Student: How does a binder grip a surface where exposed leucine and tryptophan sit among charged side chains that are costly to pull out of water? The target is the ferric uptake regulation protein FUR from Clostridiaceae, and the binder is a nanobody.

Target: MNIQLLLRQNGLKITKPRETILAILREADHGMDAEWIREQAVLRGIYINLSTVYRTLDLLEELNILEKFDLGDHRYNYVLKKDHHRHTLTCEICHKSVDMDCPMTKIEELINRETGFSIKEHHLELKGVCRECAQKKERNASSQKKGA

Starting nanobody: EVQLVESGGGLVEAGGSLRLSCVASGLTSEIYSMAWFRQVPGQEREFVSHINWRGGTTYYADSVKGRFTISRDNAKNAMYLQMNELKPDDTAVYYCAAGGATRSGGYYRPGDLFWGQGTQVTVSS

This is the structural model for those sequences.
Amino acid sequence: MNIQLLLRQNGLKITKPRETILAILREADHGMDAEWIREQAVLRGIYINLSTVYRTLDLLEELNILEKFDLGDHRYNYVLKKDHHRHTLTCEICHKSVDMDCPMTKIEELINRETGFSIKEHHLELKGVCRECAQKKERNASSQKKGA
Amino acid sequence: EVQLVESGGGLVEAGGSLRLSCVASGLTSEIYSMAWFRQVPGQEREFVSHINWRGGTTYYADSVKGRFTISRDNAKNAMYLQMNELKPDDTAVYYCAAGGATRSGGYYRPGDLFWGQGTQVTVSS
């Protein structure tokens, strides 16, 4: 990931805090909260006050560059969003398919926190009923409930 | 807790080389990254180099790029700084630092920063 290019493509000025925060998140094995990110900046010789860290993280989350989530400790953790990982949903009735963004980022972070495993690969297969077919199924069931 | 001990400092002529070592002991499973800083008396500490402990990615201050190389040996819990082409301006006390994470109640939280006591490097002209 080229950090300067990413910033330009999103209309953001290239600043030391932005570059540093993105570099820390790029290197992270797991999600980090804002205080941890600030500590990692200190270890790279870069001082960023905590308010600047929060403002930067909020901006990047709003632009869909990173995800924010709470793993049950009432603190938000942040991880870079994976853009190219998608999964397919297929309707069991009409067999229409749609693609969706991978939902696994939070789950993988939870698994890492609970077990120490860094997930390298997963397989997710989803089947269900699309809204249109579900509505037809309900109408058909209502029509078949005549007279007893 | 993590404890850090530096070694390898000393007196060397300009253009020479030294290799610093930092050995971590204690709860070293908490270490996430490590760094070298240096300080001249009366000045603020200056960042020298950083290494991510798991992935091994390295960073350098501009003043030392191309001359210094940071490395690690995870089996020995040791970090090294190979310093080549030393200049009188490199004279300082060199400190090892580590950033960690602690697990509390099943959650990660920011860990303390740990610092060594320092090792003197003196480069004579």

Tutor: It has to cover the greasy groups while leaving polar ones a partner or access to water. Every structure and outcome here comes from prediction, not measurement. Numbering runs sequentially along each chain, not by an antibody scheme. At the start, framework Phe37 and Phe47 and CDR2 His50 surround target Leu43, CDR1 Ser33 hydrogen-bonds to target Gln40, and CDR3 lies across target Trp36.

Student: Is R109I+L113A a better binder, a worse one, or equivalent?

Tutor: A far worse one, by prediction. In CDR3, Leu113 rests against target Leu43, while Arg109 only grazes target Trp36 and Arg75. The variant has no reliable pose. Losing leucine's bulk is a plausible cause, but the swaps aren't separated. The starting design remains the parent, our running best.

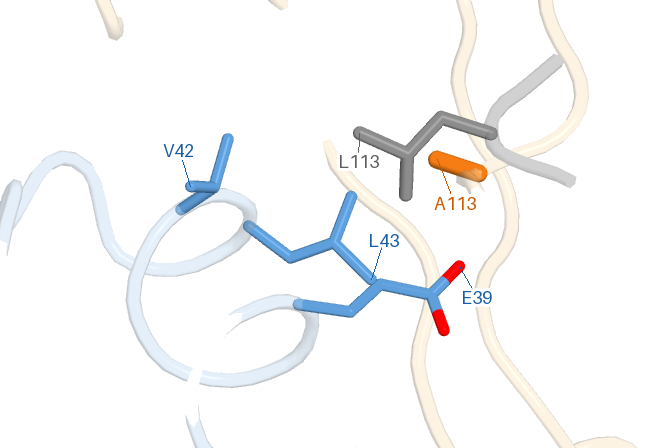
L113A near target Glu39, Val42 and Leu43, with the old side chain gray, the new one orange and target residues blue. The close-ups each come from a single predicted structure, whose polar contacts are dashed; only those that persist from model to model count as bonds in the text.

Student: Should I expect S33V+N52Y+R109Y to boost binding?

Tutor: No, expect a steep decline. Valine lacks the hydroxyl that Ser33 offers target Gln40, and tyrosine adds bulk where CDR2 Asn52 skims target Glu27. Either might hurt, as might Tyr109, and no convincing complex emerges to settle it.

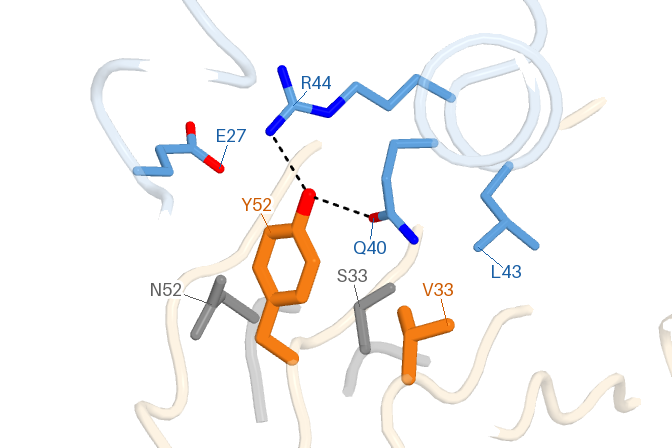
N52Y and S33V near target Glu27, Gln40, Leu43 and Arg44.

Student: Is Y32F+R109N bad news for binding?

Tutor: No, the prediction is about neutral, so the parent stays. CDR1 Phe32 lies against target His30, Met32 and Gln40 just as tyrosine does, suggesting that the hydroxyl is dispensable. Binder position 109 remains marginal.

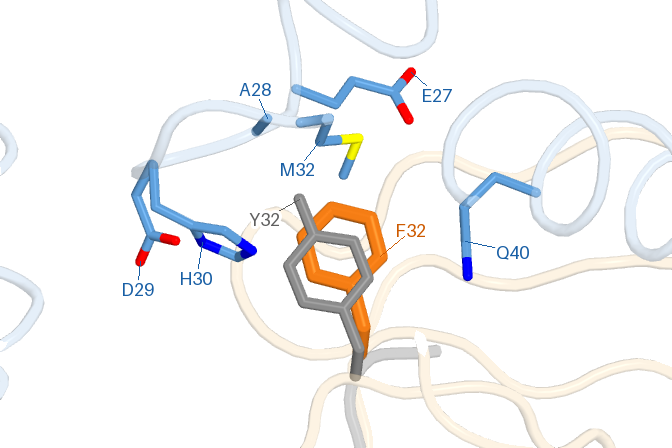
Y32F beside target His30, Met32 and Gln40.

Student: What is the impact of S33M+Y108W on binding strength?

Tutor: Predicted strength decreases sharply, and the binder can't be placed with confidence. Methionine removes the serine hydroxyl facing target Gln40, while tryptophan enlarges a CDR3 ring already touching target Trp36. Position 33 is again a suspect, though never changed alone.

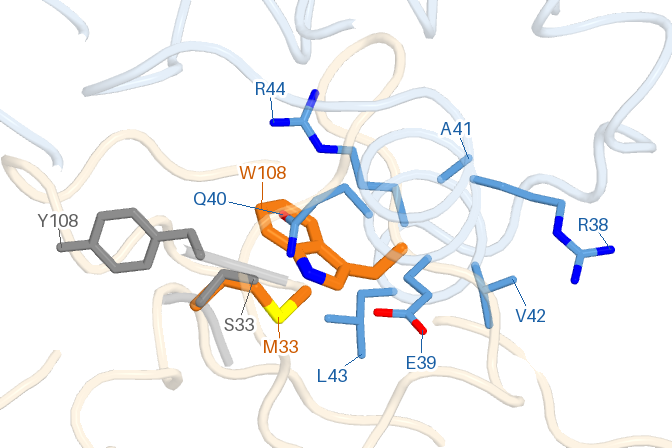
Y108W and S33M laid onto the parent's pose, near target Glu39, Gln40 and Leu43.

Student: What happens when the binder carries R109A+L113V?

Tutor: Binding probably improves, and this variant becomes the parent. Val113 touches target Glu39 where leucine meets Leu43, and Ala109 still only brushes target Trp36. Removing a positive charge near target Arg75 might help, but Asn109 does that too without evident gain. Binder Arg103 also loses its hydrogen bond to the backbone of target Arg113, and binder Pro110 leaves target Glu35, so the contacts don't readily explain the improvement.

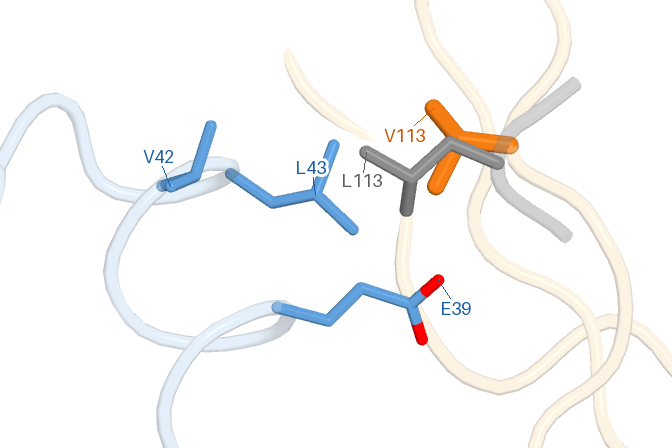
L113V beside target Glu39, Val42 and Leu43.

Student: Is complex formation favoured or disfavoured by R54V+Y59F+D112M?

Tutor: Strongly disfavoured in the model, with no trustworthy pose. In the parent's CDR2, Arg54 forms a salt bridge with target Asp29, and Tyr59 hydrogen-bonds to target Glu27 and Arg44. Stripping both charge and hydroxyl probably leaves this polar patch poorly matched. CDR3 Asp112 hardly reaches target Glu39, though its swap could contribute.

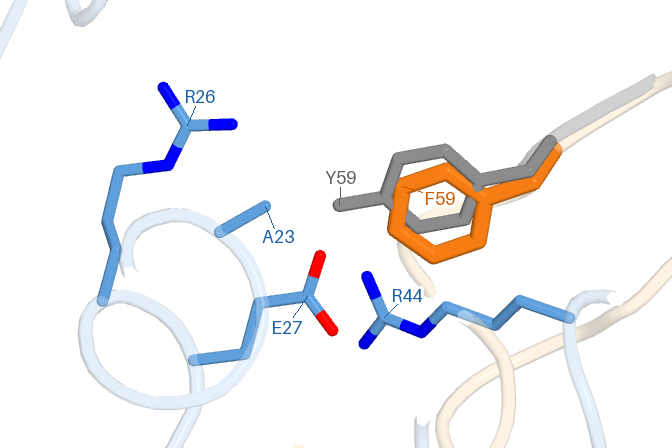
Y59F laid onto the parent's pose, near target Glu27 and Arg44.

Student: How does G99I+P110M rate: better, worse or equivalent?

Tutor: A far better predicted binder, and the new parent. Both swaps are in CDR3. Ile99 presses on target Leu43, which glycine scarcely reaches. Met110 spans target Glu35, Trp36 and Glu39, where proline meets only Trp36. The pose shifts, and binder Phe47 regains contact with Leu43. Fuller burial of the helix's nonpolar surface probably explains the gain, with credit belonging to the pair.

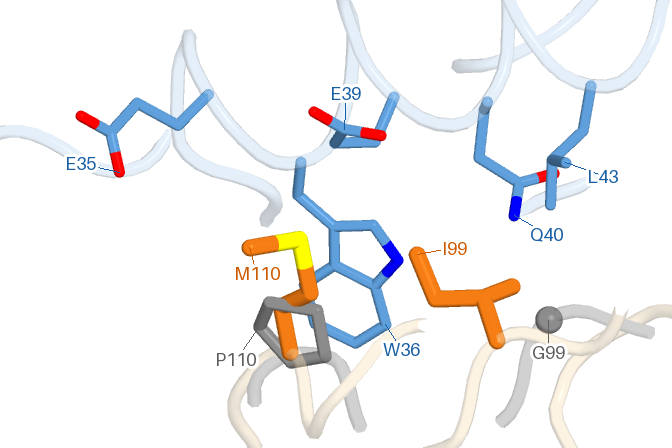
P110M and G99I against target Glu35, Trp36, Glu39 and Leu43.

Student: Should I expect a boost from R54K+A101E+S104R?

Tutor: Yes, a boost is predicted, and all three swaps carry forward. Lys54 keeps the salt bridge to target Asp29. In CDR3, Glu101 retains alanine's contact with target Trp36 and adds a hydrogen bond to target His30, which binder Tyr32 releases. Position 104 has no lasting contact either way. The carboxylate may suit the histidine better, but its effect isn't isolated.

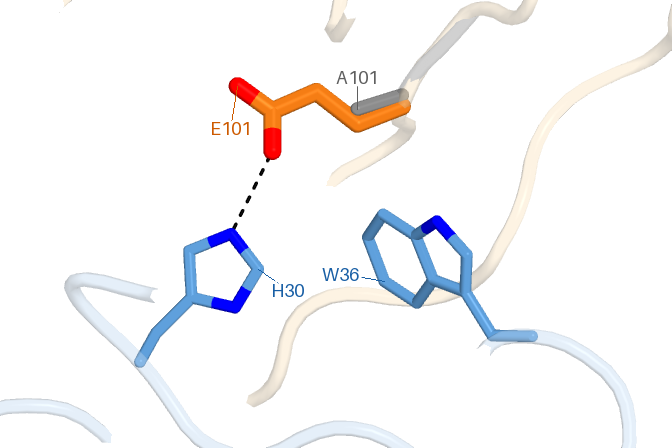
A101E beside target His30 and Trp36.

Student: Does T57I+Y107F spell trouble?

Tutor: No, predicted binding is about the same, and the parent stands. CDR2 position 57 leans on target Glu27 either way. CDR3 Phe107 stays against target Leu71 but loses tyrosine's hydrogen bond to target Arg75. Binder Ala35 gains contact with target Leu43, while binder Arg104 approaches the like-charged Arg75, so small effects may cancel.

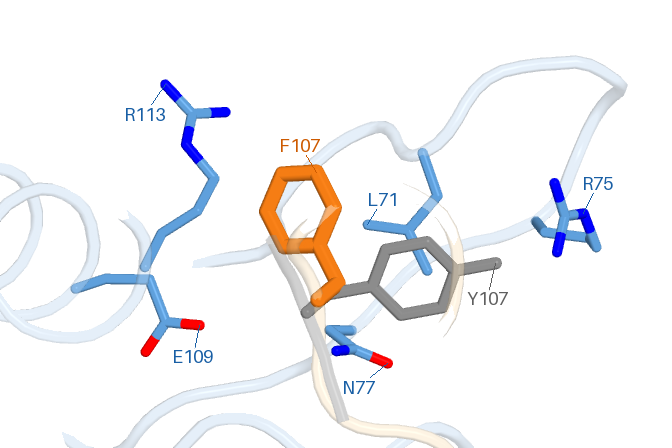
Y107F near target Leu71, Arg75 and Asn77.

Student: How does T57Y+R103Q affect binding strength?

Tutor: Computed strength is essentially unaffected, so neither swap is kept. Tyr57 still meets target Glu27, and Gln103 gives up arginine's faint contact with target residues 112 to 116. Binder Ile99 gains target Glu39, while the Asn52 hydrogen bond to target Glu27 and the Lys54 salt bridge disappear. Those two links appear negotiable.

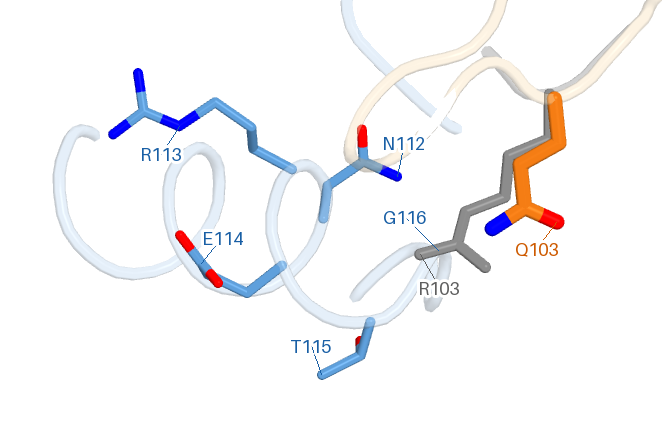
R103Q near target Asn112 through Gly116.

Student: What happens to binding with G100Y+Y107H?

Tutor: It is expected to stay level, leaving the parent in place. CDR3 Gly100 grazes target Trp36, and tyrosine there finds no stable contact. His107 keeps target Leu71 without the bond to Arg75, binder Arg104 again nears that arginine, and Met110 loses target Glu35. Position 107 seems to accept several rings.

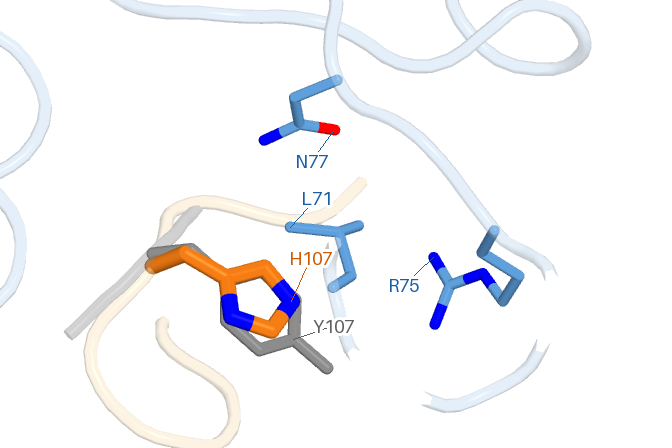
Y107H near target Leu71, Arg75 and Asn77.

Student: Does Y32M+H50I favour or disfavour the complex?

Tutor: The prediction heavily disfavours it and gives no dependable pose. The parent's Tyr32 covers target Met32, Trp36 and Gln40, and its His50 sits against target Leu43 and Arg44. Both swaps replace flat rings with aliphatic chains. Since phenylalanine is tolerated at binder position 32, shape may matter, but either swap could be responsible.

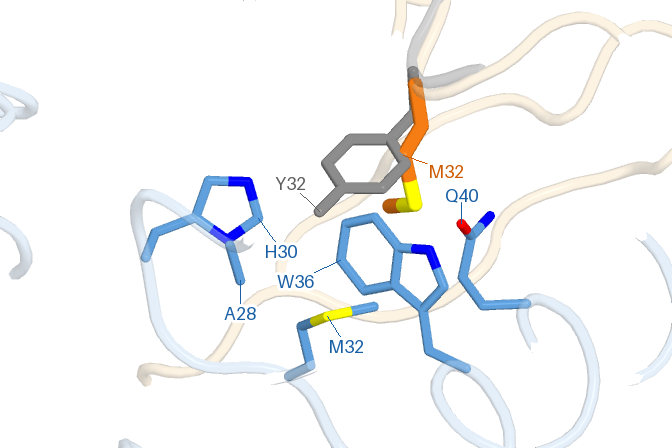
Y32M laid onto the parent's pose, near target Met32, Trp36 and Gln40.

Student: Is A109R+M110Y better, worse or equivalent?

Tutor: Far worse, as modelled. The restored Arg109 makes no steady contact. Tyr110 hydrogen-bonds to target Glu35 and touches Trp36, but lacks methionine's contact with Glu39. Binder Tyr108 comes off Trp36, although Ile99, Glu101 and Tyr107 gain contacts. A rigid ring may fit this helix less well than flexible methionine, and the arginine may share the blame.

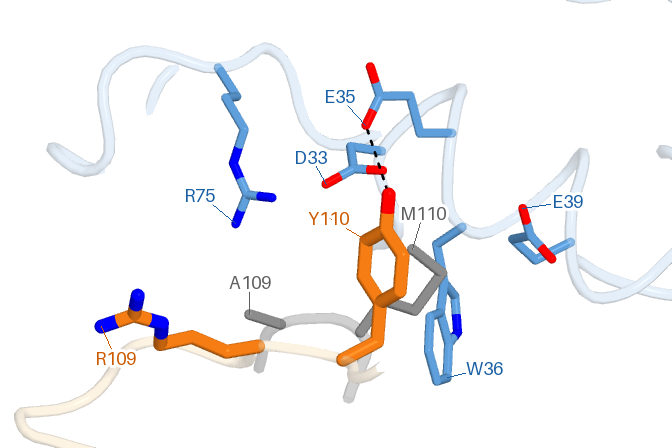
M110Y and A109R near target Glu35, Trp36, Glu39 and Arg75.

Student: Should I expect H50Q+Y108D+M110G to strengthen binding?

Tutor: No, expect a large decline, with no credible pose. His50 normally contacts target Leu43 and Arg44, while Tyr108 and Met110 both lie on target Trp36. The swaps probably uncover both hydrophobic anchors, and aspartate brings negative charge toward an already acidic helix.

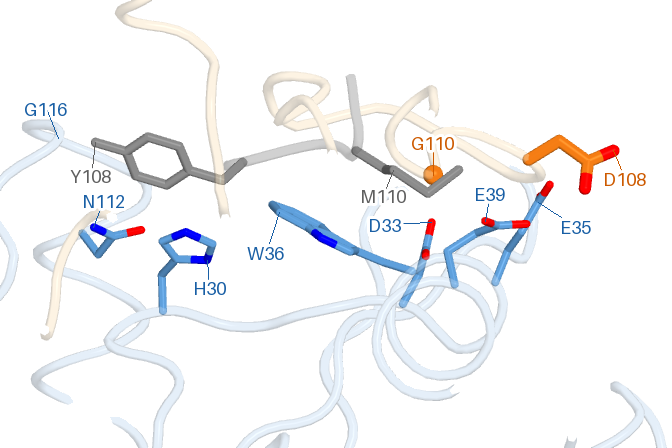
Y108D and M110G laid onto the parent's pose, near target His30, Glu35, Trp36 and Glu39.

Student: Is S33T+Y107H bad news?

Tutor: Yes, predicted binding suffers badly. Thr33 loses serine's bond to target Gln40, binder Tyr32 leaves Gln40 too, and Phe37 and Phe47 leave target Leu43. New hydrogen bonds don't compensate: His107 reaches target Asp33, Asp73 and Asn77, and His50 and Asn52 reach target Glu27. Because Y107H is tolerated alongside G100Y, suspicion falls on threonine, whose extra methyl may not fit.

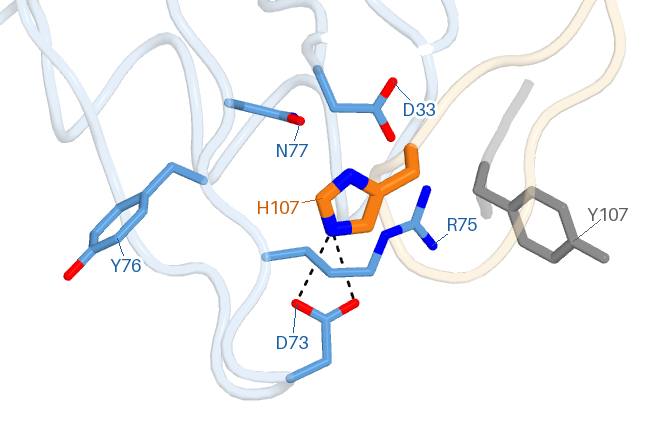
Y107H with the parent laid onto the new pose, near target Asp33, Asp73, Arg75 and Asn77.

Student: What does I99E+M110Y do to binding strength?

Tutor: Modelled strength decreases greatly. Glu99 still touches target Leu43 and adds hydrogen bonds to Trp36 and Gln40, but burying its charge may cost more than they repay. Tyr110 keeps target Trp36 and Glu39 while losing Glu35. Both variants carrying that tyrosine fare poorly, so glutamate can't be singled out.

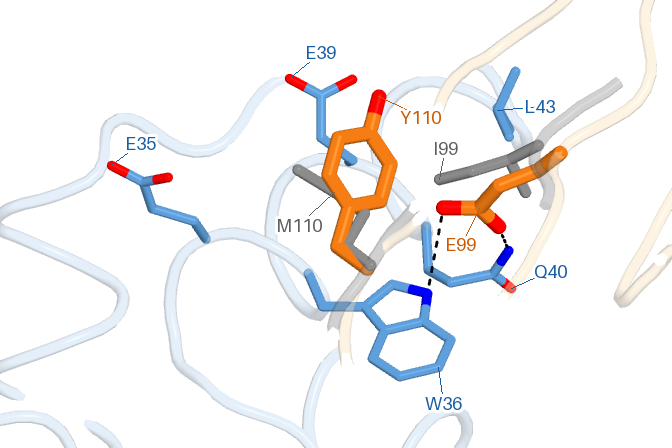
I99E and M110Y near target Trp36, Glu39, Gln40 and Leu43.

Student: Which design comes out best?

Tutor: The one carrying R54K+G99I+A101E+S104R+R109A+P110M+L113V. It is predicted to bind far better than the start, with a confidently modelled interface.

Its sequence: EVQLVESGGGLVEAGGSLRLSCVASGLTSEIYSMAWFRQVPGQEREFVSHINWKGGTTYYADSVKGRFTISRDNAKNAMYLQMNELKPDDTAVYYCAAIGETRRGGYYAMGDVFWGQGTQVTVSS

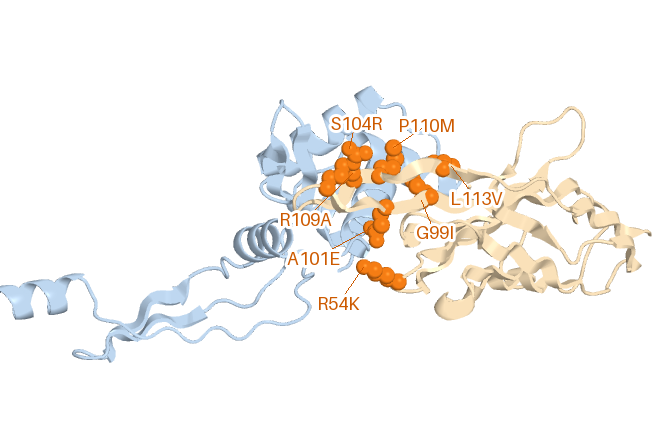
The final complex, with the target pale blue, the binder pale orange and side chains that differ from the start as orange spheres.

Student: So what does this target want from a binder?

Tutor: The predictions favour close cover of target Leu43 and Trp36. Binder Phe37, Phe47, His50 and an aliphatic Ile99 surround the leucine, while aromatic Tyr32 and Tyr108 and a flexible Met110 cover the tryptophan. Nearby, compact Ala109 and Val113 do well together.

Around that core, they favour matched polar groups: a small Ser33 for target Gln40, Tyr59 for target Glu27 and Arg44, Glu101 for target His30 and, less certainly, a positive residue at 54 for target Asp29. Binder positions 57, 100, 103 and 107 look more forgiving.

Since the swaps come in groups, the warnings are inferences: avoid enlarging Ser33, removing the rings at 32, 50 or 108, stripping CDR2's polar groups, charging position 99, or putting tyrosine or glycine at 110. Extra hydrogen bonds don't appear to make up for disturbed packing over Leu43 and Trp36.